Engineer: The site on this DUF357 domain-containing protein, from a Candidatus Bathyarchaeota archaeon, is a mostly helical surface where acidic and basic side chains lie among tyrosines. A binder has to accommodate both charges while fitting against the rings. Ours is an antibody Fv.

The target is: MGWEDDKMKMESLIEKYVQKTEAVLKKIELAEKPVFDSSKIDEVVNEAKRYLEDAKYYLSKRRLETSLASVAYSEGLLDALRMLDLVKFEW

The starting design is: VH: EVQLVQSGAEVKKPGESLKISCKGSGYTFTDHEIGWVRQMPGKGLEWMGIIDPDNSLTRYSPSFQGQVTISADKSITTAYLQWSSLKASDTAMYYCARRLRTTALDYWGQGTLVTVSS VL: DIVMTQTPLSSPVTLGQPASISCRSSQSLIAPNGIEALSWLQQRPGQPPRLLIYDASYRASGVPDRFSGSGAGTDFTLKISRVEAEDVGVYYCMQLKQHPFTFGGGTKVEIK

Predicted complex (target, then binder):
Amino acid sequence: MGWEDDKMKMESLIEKYVQKTEAVLKKIELAEKPVFDSSKIDEVVNEAKRYLEDAKYYLSKRRLETSLASVAYSEGLLDALRMLDLVKFEW
Amino acid sequence: EVQLVQSGAEVKKPGESLKISCKGSGYTFTDHEIGWVRQMPGKGLEWMGIIDPDNSLTRYSPSFQGQVTISADKSITTAYLQWSSLKASDTAMYYCARRLRTTALDYWGQGTLVTVSS
Amino acid sequence: DIVMTQTPLSSPVTLGQPASISCRSSQSLIAPNGIEALSWLQQRPGQPPRLLIYDASYRASGVPDRFSGSGAGTDFTLKISRVEAEDVGVYYCMQLKQHPFTFGGGTKVEIK
Repeated sequence: MGWEDDKMKMESLIEKYVQKTEAVLKKIELAEKPVFDSSKIDEVVNEAKRYLEDAKYYLSKRRLETSLASVAYSEGLLDALRMLDLVKFEW
Repeated sequence: EVQLVQSGAEVKKPGESLKISCKGSGYTFTDHEIGWVRQMPGKGLEWMGIIDPDNSLTRYSPSFQGQVTISADKSITTAYLQWSSLKASDTAMYYCARRLRTTALDYWGQGTLVTVSS
Repeated sequence: DIVMTQTPLSSPVTLGQPASISCRSSQSLIAPNGIEALSWLQQRPGQPPRLLIYDASYRASGVPDRFSGSGAGTDFTLKISRVEAEDVGVYYCMQLKQHPFTFGGGTKVEIK
């Protein structure tokens, strides 16, 4: 694939994420019974761990846009938990 | 070479307990989840659940929650599937498979045939 | 749960001719990192399943290039460009977007 094909794939991916996120924001509702038990927190932390491993995998395969998206999502999950005071760490 | 080697075939009676094993080799065992898949005779594949052997975090398919126990012993690079009380309907082939997070189940065990009959 | 629907149930094919298998999901399989979280598995008679395709379109190591995957979102296709005798078996799609992971019902490829 050439450089122009890589740029078009990146732009298409970004547009897809933007559209998906806009749709979610229009539909988002607060849960009636927020759940903060430790098992749910553990599941989110483990999901962040898995996307970090994905970032390493996709980097090794030179799929750079997927690698970057994976690590960004992983950090987003952890930072959301930190912002909610559900886990403690510093960047 | 990555390998998943499962314990041998089992013939059991209803009500008996059973623990079958899946031993991983050729890779860092704690870097990959191990999933379990059931295939009833002549039928398709069914997802049972998965374990992260690094921290023993498990997730079960709702159909299997409370029906089986998935566990792992990382010191001997082995995952387990166990029943406390077998039923005839548990007669099936059981596979373990190693997970790559985003790429699917990339290596599969040879299967363990479990036969439960009176 | 994400329901995976495969068609056809059975695909009898003349040696050397193409085969095409469809898989539809009840929800989008696009993961947060942008991949299509769909795999294709091959199960030859009497053997365990084998990974053929991951991320919808990427061949696993050692898989011949006559196998190709395509599709996005909810609609996916596995193609075998020239069916060989060793391709006889049952093919499954599987989603890895969200727990519980789920399989399609399978498509039997056989030589007629």

Analyst: All structures and binding effects here come from computation, not measurement. Numbering is sequential along each chain, and binder residues carry VH or VL.

Engineer: Is the binder worse after VL P32V and VL I35N, both in CDR-L1?

Analyst: Yes, it is predicted to bind worse. In the start, VL P32 rests against target Y51 and Y73, with a backbone hydrogen bond to target Y17, while VL I35 meets target Y58. The variant has no reliable pose, so its contacts are unknown. The start remains the current lead.

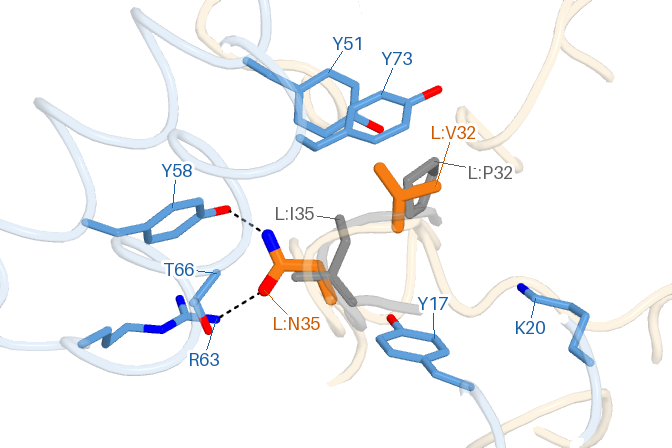
VL P32V and VL I35N near target Y17, Y51, Y58 and Y73, with old side chains gray, new ones orange and target residues blue. Throughout, dashed lines are the polar contacts of just the one model drawn; the text follows the consensus of the predictions, so the two can differ.

Engineer: Does VH R59D, in CDR-H2, strengthen binding?

Analyst: No, predicted binding stays about the same, and the edit is not kept. Arginine forms a salt bridge with target E43 but sits near the like charge of target R50. Aspartate makes no lasting contact, so losing the attraction and the repulsion may cancel out.

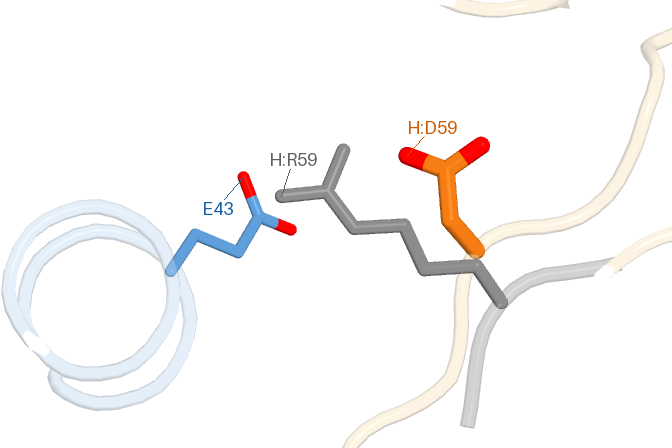
VH R59D beside target E43.

Engineer: Should I expect VH E33T in CDR-H1, with VL N33W in CDR-L1, to boost binding?

Analyst: No, expect a decline. VH E33 pairs with the charge of target R50. VL N33 nestles among target Y51, T66, A69 and S70, hydrogen bonding to the serine. Tryptophan may be too large there, but no dependable pose emerges and either edit could be responsible.

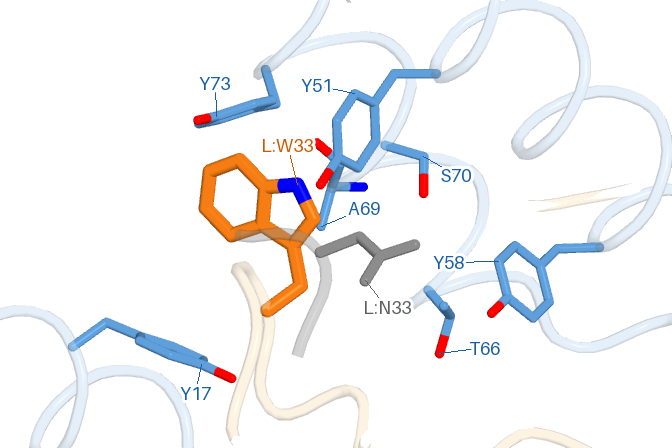
VL N33W among target Y51, T66, A69 and S70.

Engineer: Does the CDR-L1 variant with VL A31E and VL P32I enhance binding?

Analyst: No, it reduces predicted binding. VL A31 only grazes target Y17, K20 and Y51. The edits add a charge there and remove the neighboring proline, which may help shape the loop, though the new complex is too uncertain to show that.

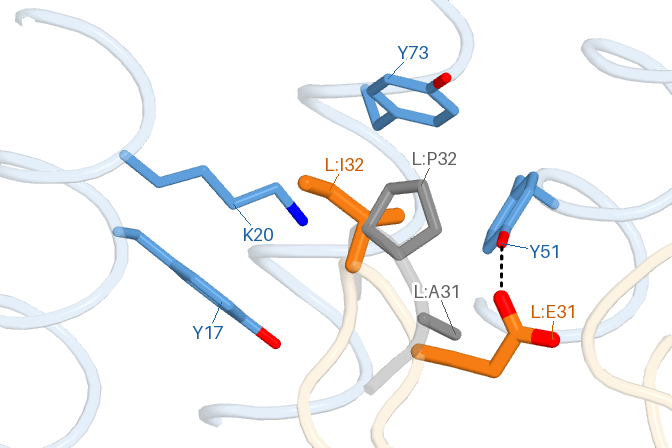
VL A31E and VL P32I near target Y17, K20, Y51 and Y73.

Engineer: What is the impact of VH T102Y in CDR-H3, together with VL Y54I in the framework?

Analyst: Computed binding strength decreases. VH T102 lies against target D54, and VL Y54 lightly brushes target Y57 and R63. The variant cannot be placed with confidence, and this round does not separate the edits.

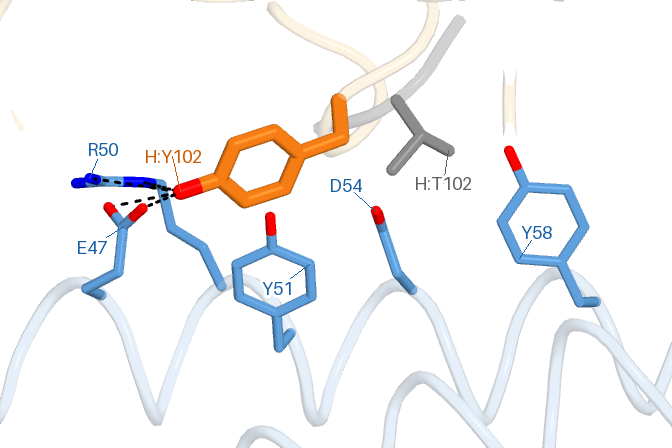
VH T102Y near target R50, Y51 and D54.

Engineer: Is VH T102W alone worse than the current lead?

Analyst: Yes, it is predicted to bind worse, again without a trustworthy pose. This isolates the position, and suggests that the space threonine occupies beside target D54 does not suit a bulky ring.

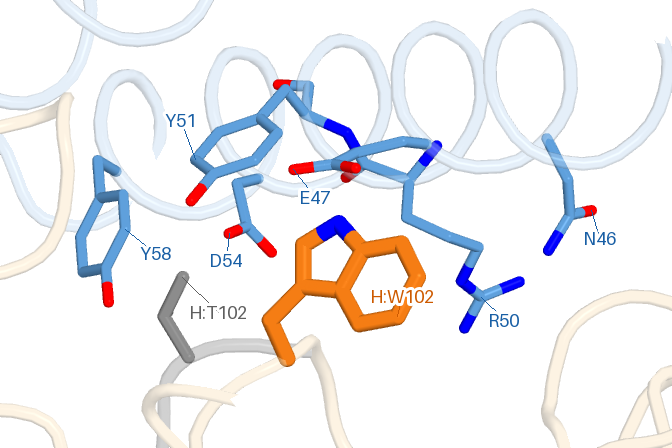
VH T102W near target R50, Y51, D54 and Y58.

Engineer: Does pairing VH E33Y with VL P32V strengthen binding?

Analyst: No, modelled binding gets weaker. The pair removes the charge facing target R50 and the proline ring against target Y51 and Y73. Both variants carrying VL P32V fare worse, but neither tests it alone or yields a pose worth interpreting.

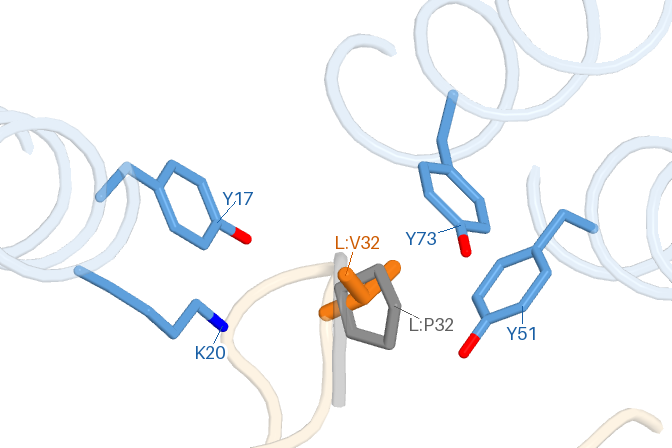
VL P32V beside target Y17, Y51 and Y73.

Engineer: Should I expect a boost from VH T102L with VL I35L?

Analyst: No, expect weaker binding. The VH edit removes a hydroxyl beside target D54, and the VL edit shifts the branch point of the side chain touching target Y58. The new contacts are unresolved, although leucine seems a poor partner for a carboxylate.

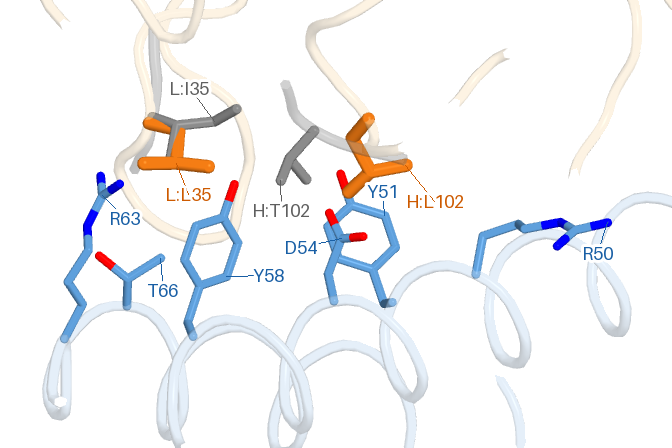
VH T102L and VL I35L near target D54, Y58 and T66.

Engineer: Does the variant with VH T102I and VL N33I enhance binding?

Analyst: No, it is predicted to reduce binding, and no clear pose results. Isoleucine keeps threonine's branching, but its side chain can hydrogen bond to neither target D54 nor target S70. Polarity may therefore matter at one or both positions.

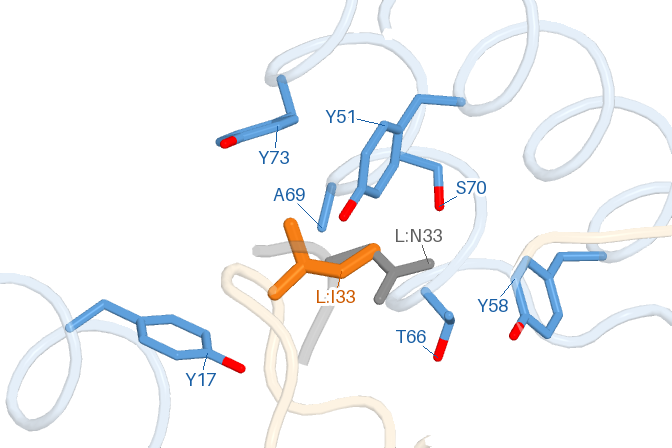
VL N33I among target Y51, T66, A69 and S70.

Engineer: How does VL I30L, in CDR-L1, affect binding strength?

Analyst: Predicted strength increases, and this becomes the current lead. Isoleucine only skims target K16 and K20, whereas leucine settles against target L13, K16 and Y17. Branching farther from the backbone apparently lets the same volume reach this patch.

The loop adjusts too. VL A31 gains a backbone hydrogen bond to target Y17 as VL P32 and VL N33 lose theirs, and VL N33 gains a hydrogen bond to target D54.

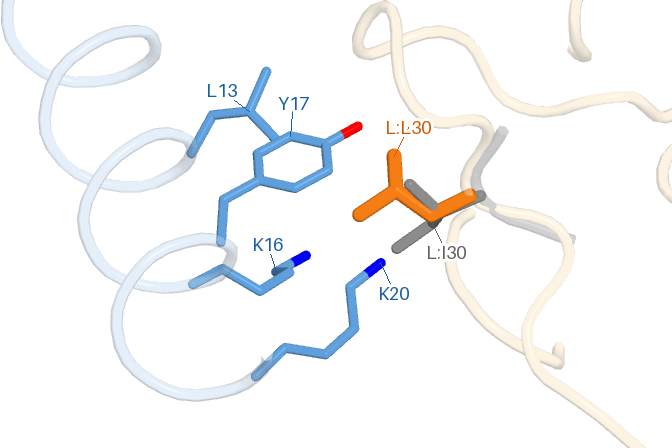
VL I30L beside target L13, K16, Y17 and K20.

Engineer: Is the binder worse than the current lead after VL P32W plus VL Y58W, the latter in CDR-L2?

Analyst: No, it is expected to bind about the same, so neither edit is kept. VL W32 retains contact with target Y51 and Y73 and adds a hydrogen bond to the latter. VL W58 leans on target R63 as tyrosine does. The larger rings seem tolerated, without net benefit.

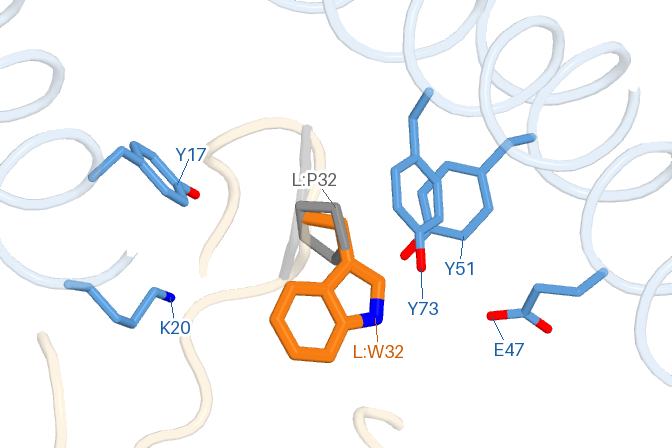
VL P32W near target Y51 and Y73.

Engineer: Do VH T102H and VL A31I strengthen binding?

Analyst: No, computed binding gets weaker. In the current lead, VH T102 fits against target R50, Y51 and D54, hydrogen bonding to the aspartate through both backbone and side chain. The VL A31 backbone bonds to target Y17. Larger residues could crowd either spot, but there is no credible pose to check.

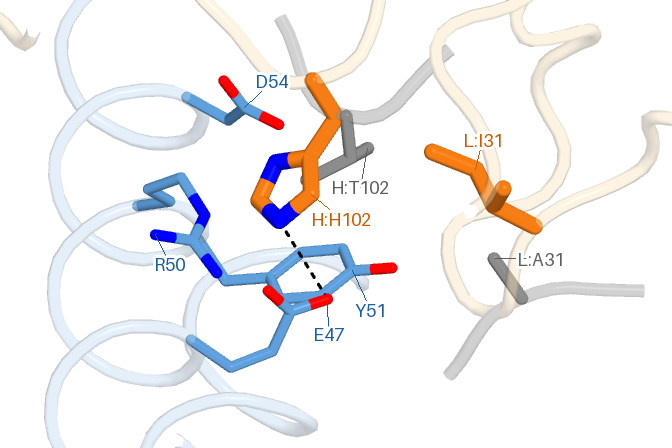
VH T102H and VL A31I, with target E47, R50, Y51 and D54.

Engineer: Should I expect VH R101L in CDR-H3, with VL Y58I, to boost binding?

Analyst: Yes, a boost is predicted, and both edits join the current lead. VH R101 hardly reaches target D54, while leucine lies against target D54, Y57 and Y58. VL I58 gives up most of the contact with target R63.

Elsewhere, VH D52 gains contact with target N46 and VL I35 with target T66, while VL N33 loses its bond to target D54. A hydrophobic side chain against the tyrosines plausibly explains the gain, but neither edit is tested alone.

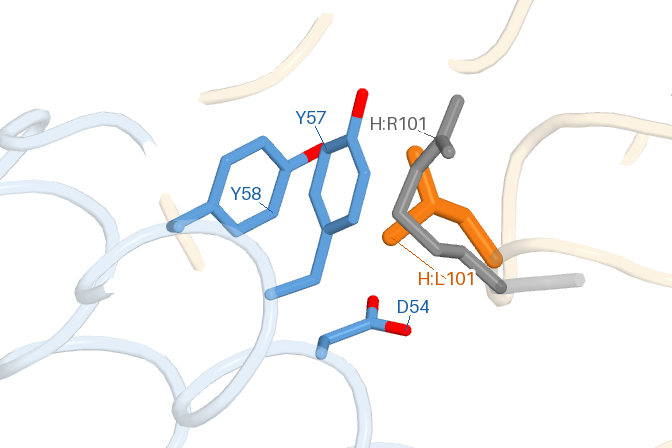
VH R101L beside target D54, Y57 and Y58.

Engineer: Does combining VH L101I and VL I35V enhance binding?

Analyst: Yes, it enhances modelled binding and becomes the current lead. VH I101 touches the same target residues as leucine. The smaller VL V35 draws back from target T66, leaving faint contact there and with target Y58, while VL Y54 now rests on target Y57. The trimming may let the surfaces settle differently.

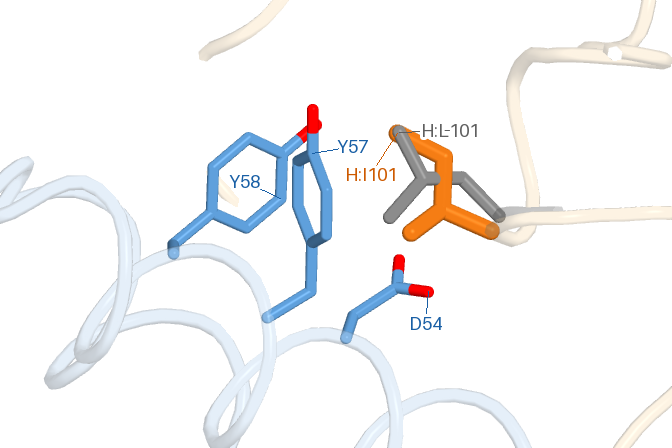
VH L101I beside target D54, Y57 and Y58.

Engineer: What is the impact of VH D54S in CDR-H2 and VH L100F in CDR-H3?

Analyst: Predicted binding strength decreases. The salt bridge from VH D54 to target K49 becomes a hydrogen bond from a neutral serine. VH F100 meets target Y57 as leucine does, but VH I101 loses its packing against target Y58. Lost charge pairing, a disturbed loop or both could be the cause.

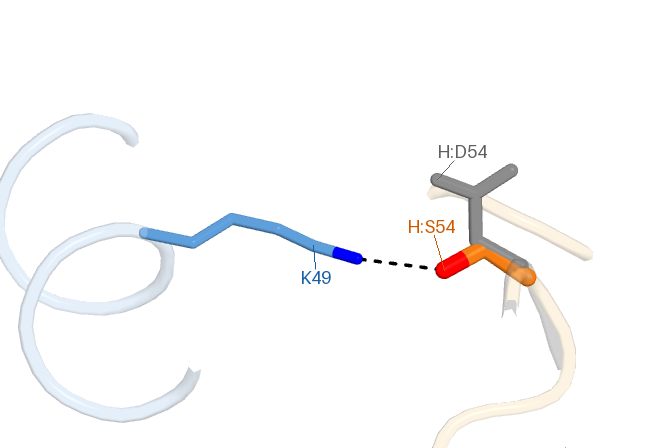
VH D54S beside target K49.

Engineer: Is the binder worse than the current lead after VH I101L alone?

Analyst: No, it is predicted to bind about the same, so isoleucine stays. Both isomers cover target D54, Y57 and Y58. Since they appear interchangeable, the earlier gain from VH L101I with VL I35V probably owes more to the valine.

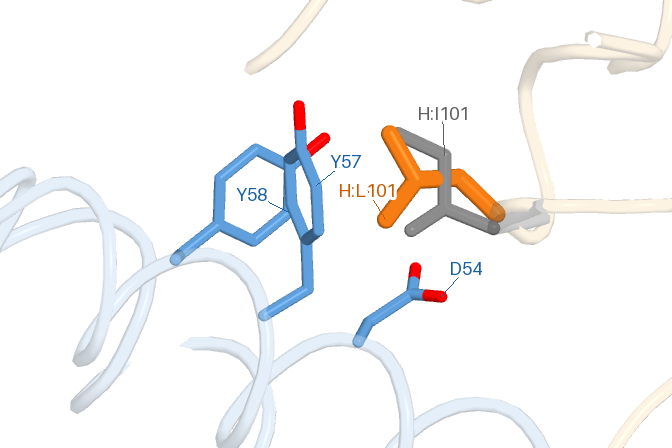
VH I101L beside target D54, Y57 and Y58.

Engineer: Does the framework edit VL Y54P strengthen binding?

Analyst: No, predicted binding gets weaker. Tyrosine both presses against target Y57 and hydrogen bonds to it, while proline scarcely reaches it. VH I101 also loses packing against target Y58, and VH D31 approaches the like charge of target E53. VH R59 trades packing for a salt bridge with target E43, and VL N33 regains its bond to target D54, apparently without making up the loss.

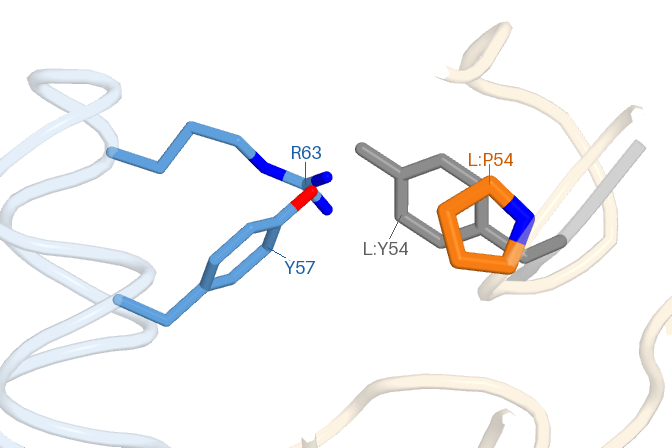
VL Y54P near target Y57 and R63.

Engineer: Should I expect a boost from VH D31W in CDR-H1, with VH R59H?

Analyst: No, expect no change, and the current lead stands. VH position 31 bonds to target R50 through its backbone, which tryptophan preserves. VH H59 sits against target E43 as arginine does. Neither contact seems to need the original side chain.

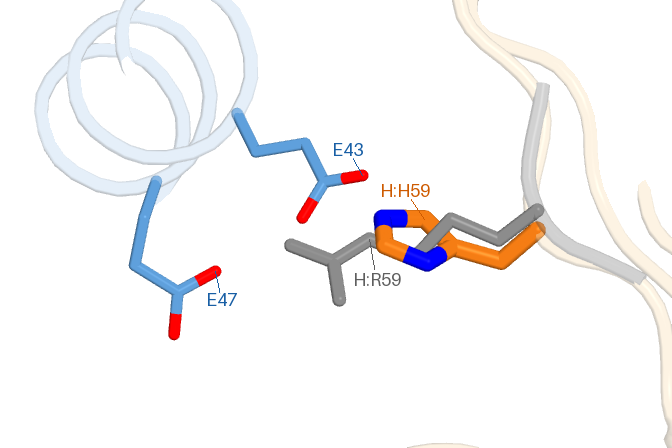
VH R59H near target E43 and E47.

Engineer: Which design ranks highest overall?

Analyst: The one carrying VH R101I, VL I30L, VL I35V and VL Y58I. It is predicted to bind far better than the start, with moderate confidence in its modelled interface.

Its sequence is: VH: EVQLVQSGAEVKKPGESLKISCKGSGYTFTDHEIGWVRQMPGKGLEWMGIIDPDNSLTRYSPSFQGQVTISADKSITTAYLQWSSLKASDTAMYYCARRLITTALDYWGQGTLVTVSS VL: DIVMTQTPLSSPVTLGQPASISCRSSQSLLAPNGVEALSWLQQRPGQPPRLLIYDASIRASGVPDRFSGSGAGTDFTLKISRVEAEDVGVYYCMQLKQHPFTFGGGTKVEIK

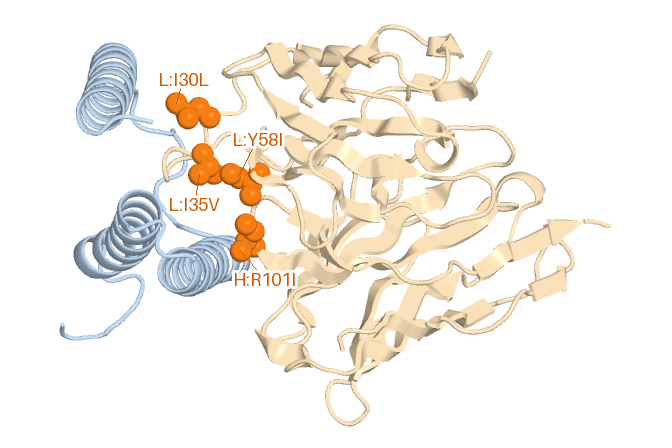
The whole final complex, with the target pale blue, the binder pale orange and side chains that differ from the start as orange spheres.

Engineer: What does this target want from a binder?

Analyst: The predictions favor aliphatic side chains against its tyrosines: leucine at VL 30 beside target L13 and Y17, and leucine or isoleucine at VH 101 beside target Y57 and Y58. They also favor tyrosine at VL 54 and, by inference, a compact valine at VL 35.

For the polar parts, they favor keeping VH T102 against target D54, VL N33 against target S70, acidic VH D52 and VH D54 facing target K49, and VL D55 facing target R63. Much of that rests on paired edits or modelled contacts alone. VH 31, VH 59 and VL 58 look more permissive.

The clearest things to avoid are bulk at VH 102 and proline at VL 54. With less certainty, the predictions also discourage enlarging VL A31, putting valine or isoleucine at VL 32, making VL 33 hydrophobic, or removing the charge from VH E33 or VH D54.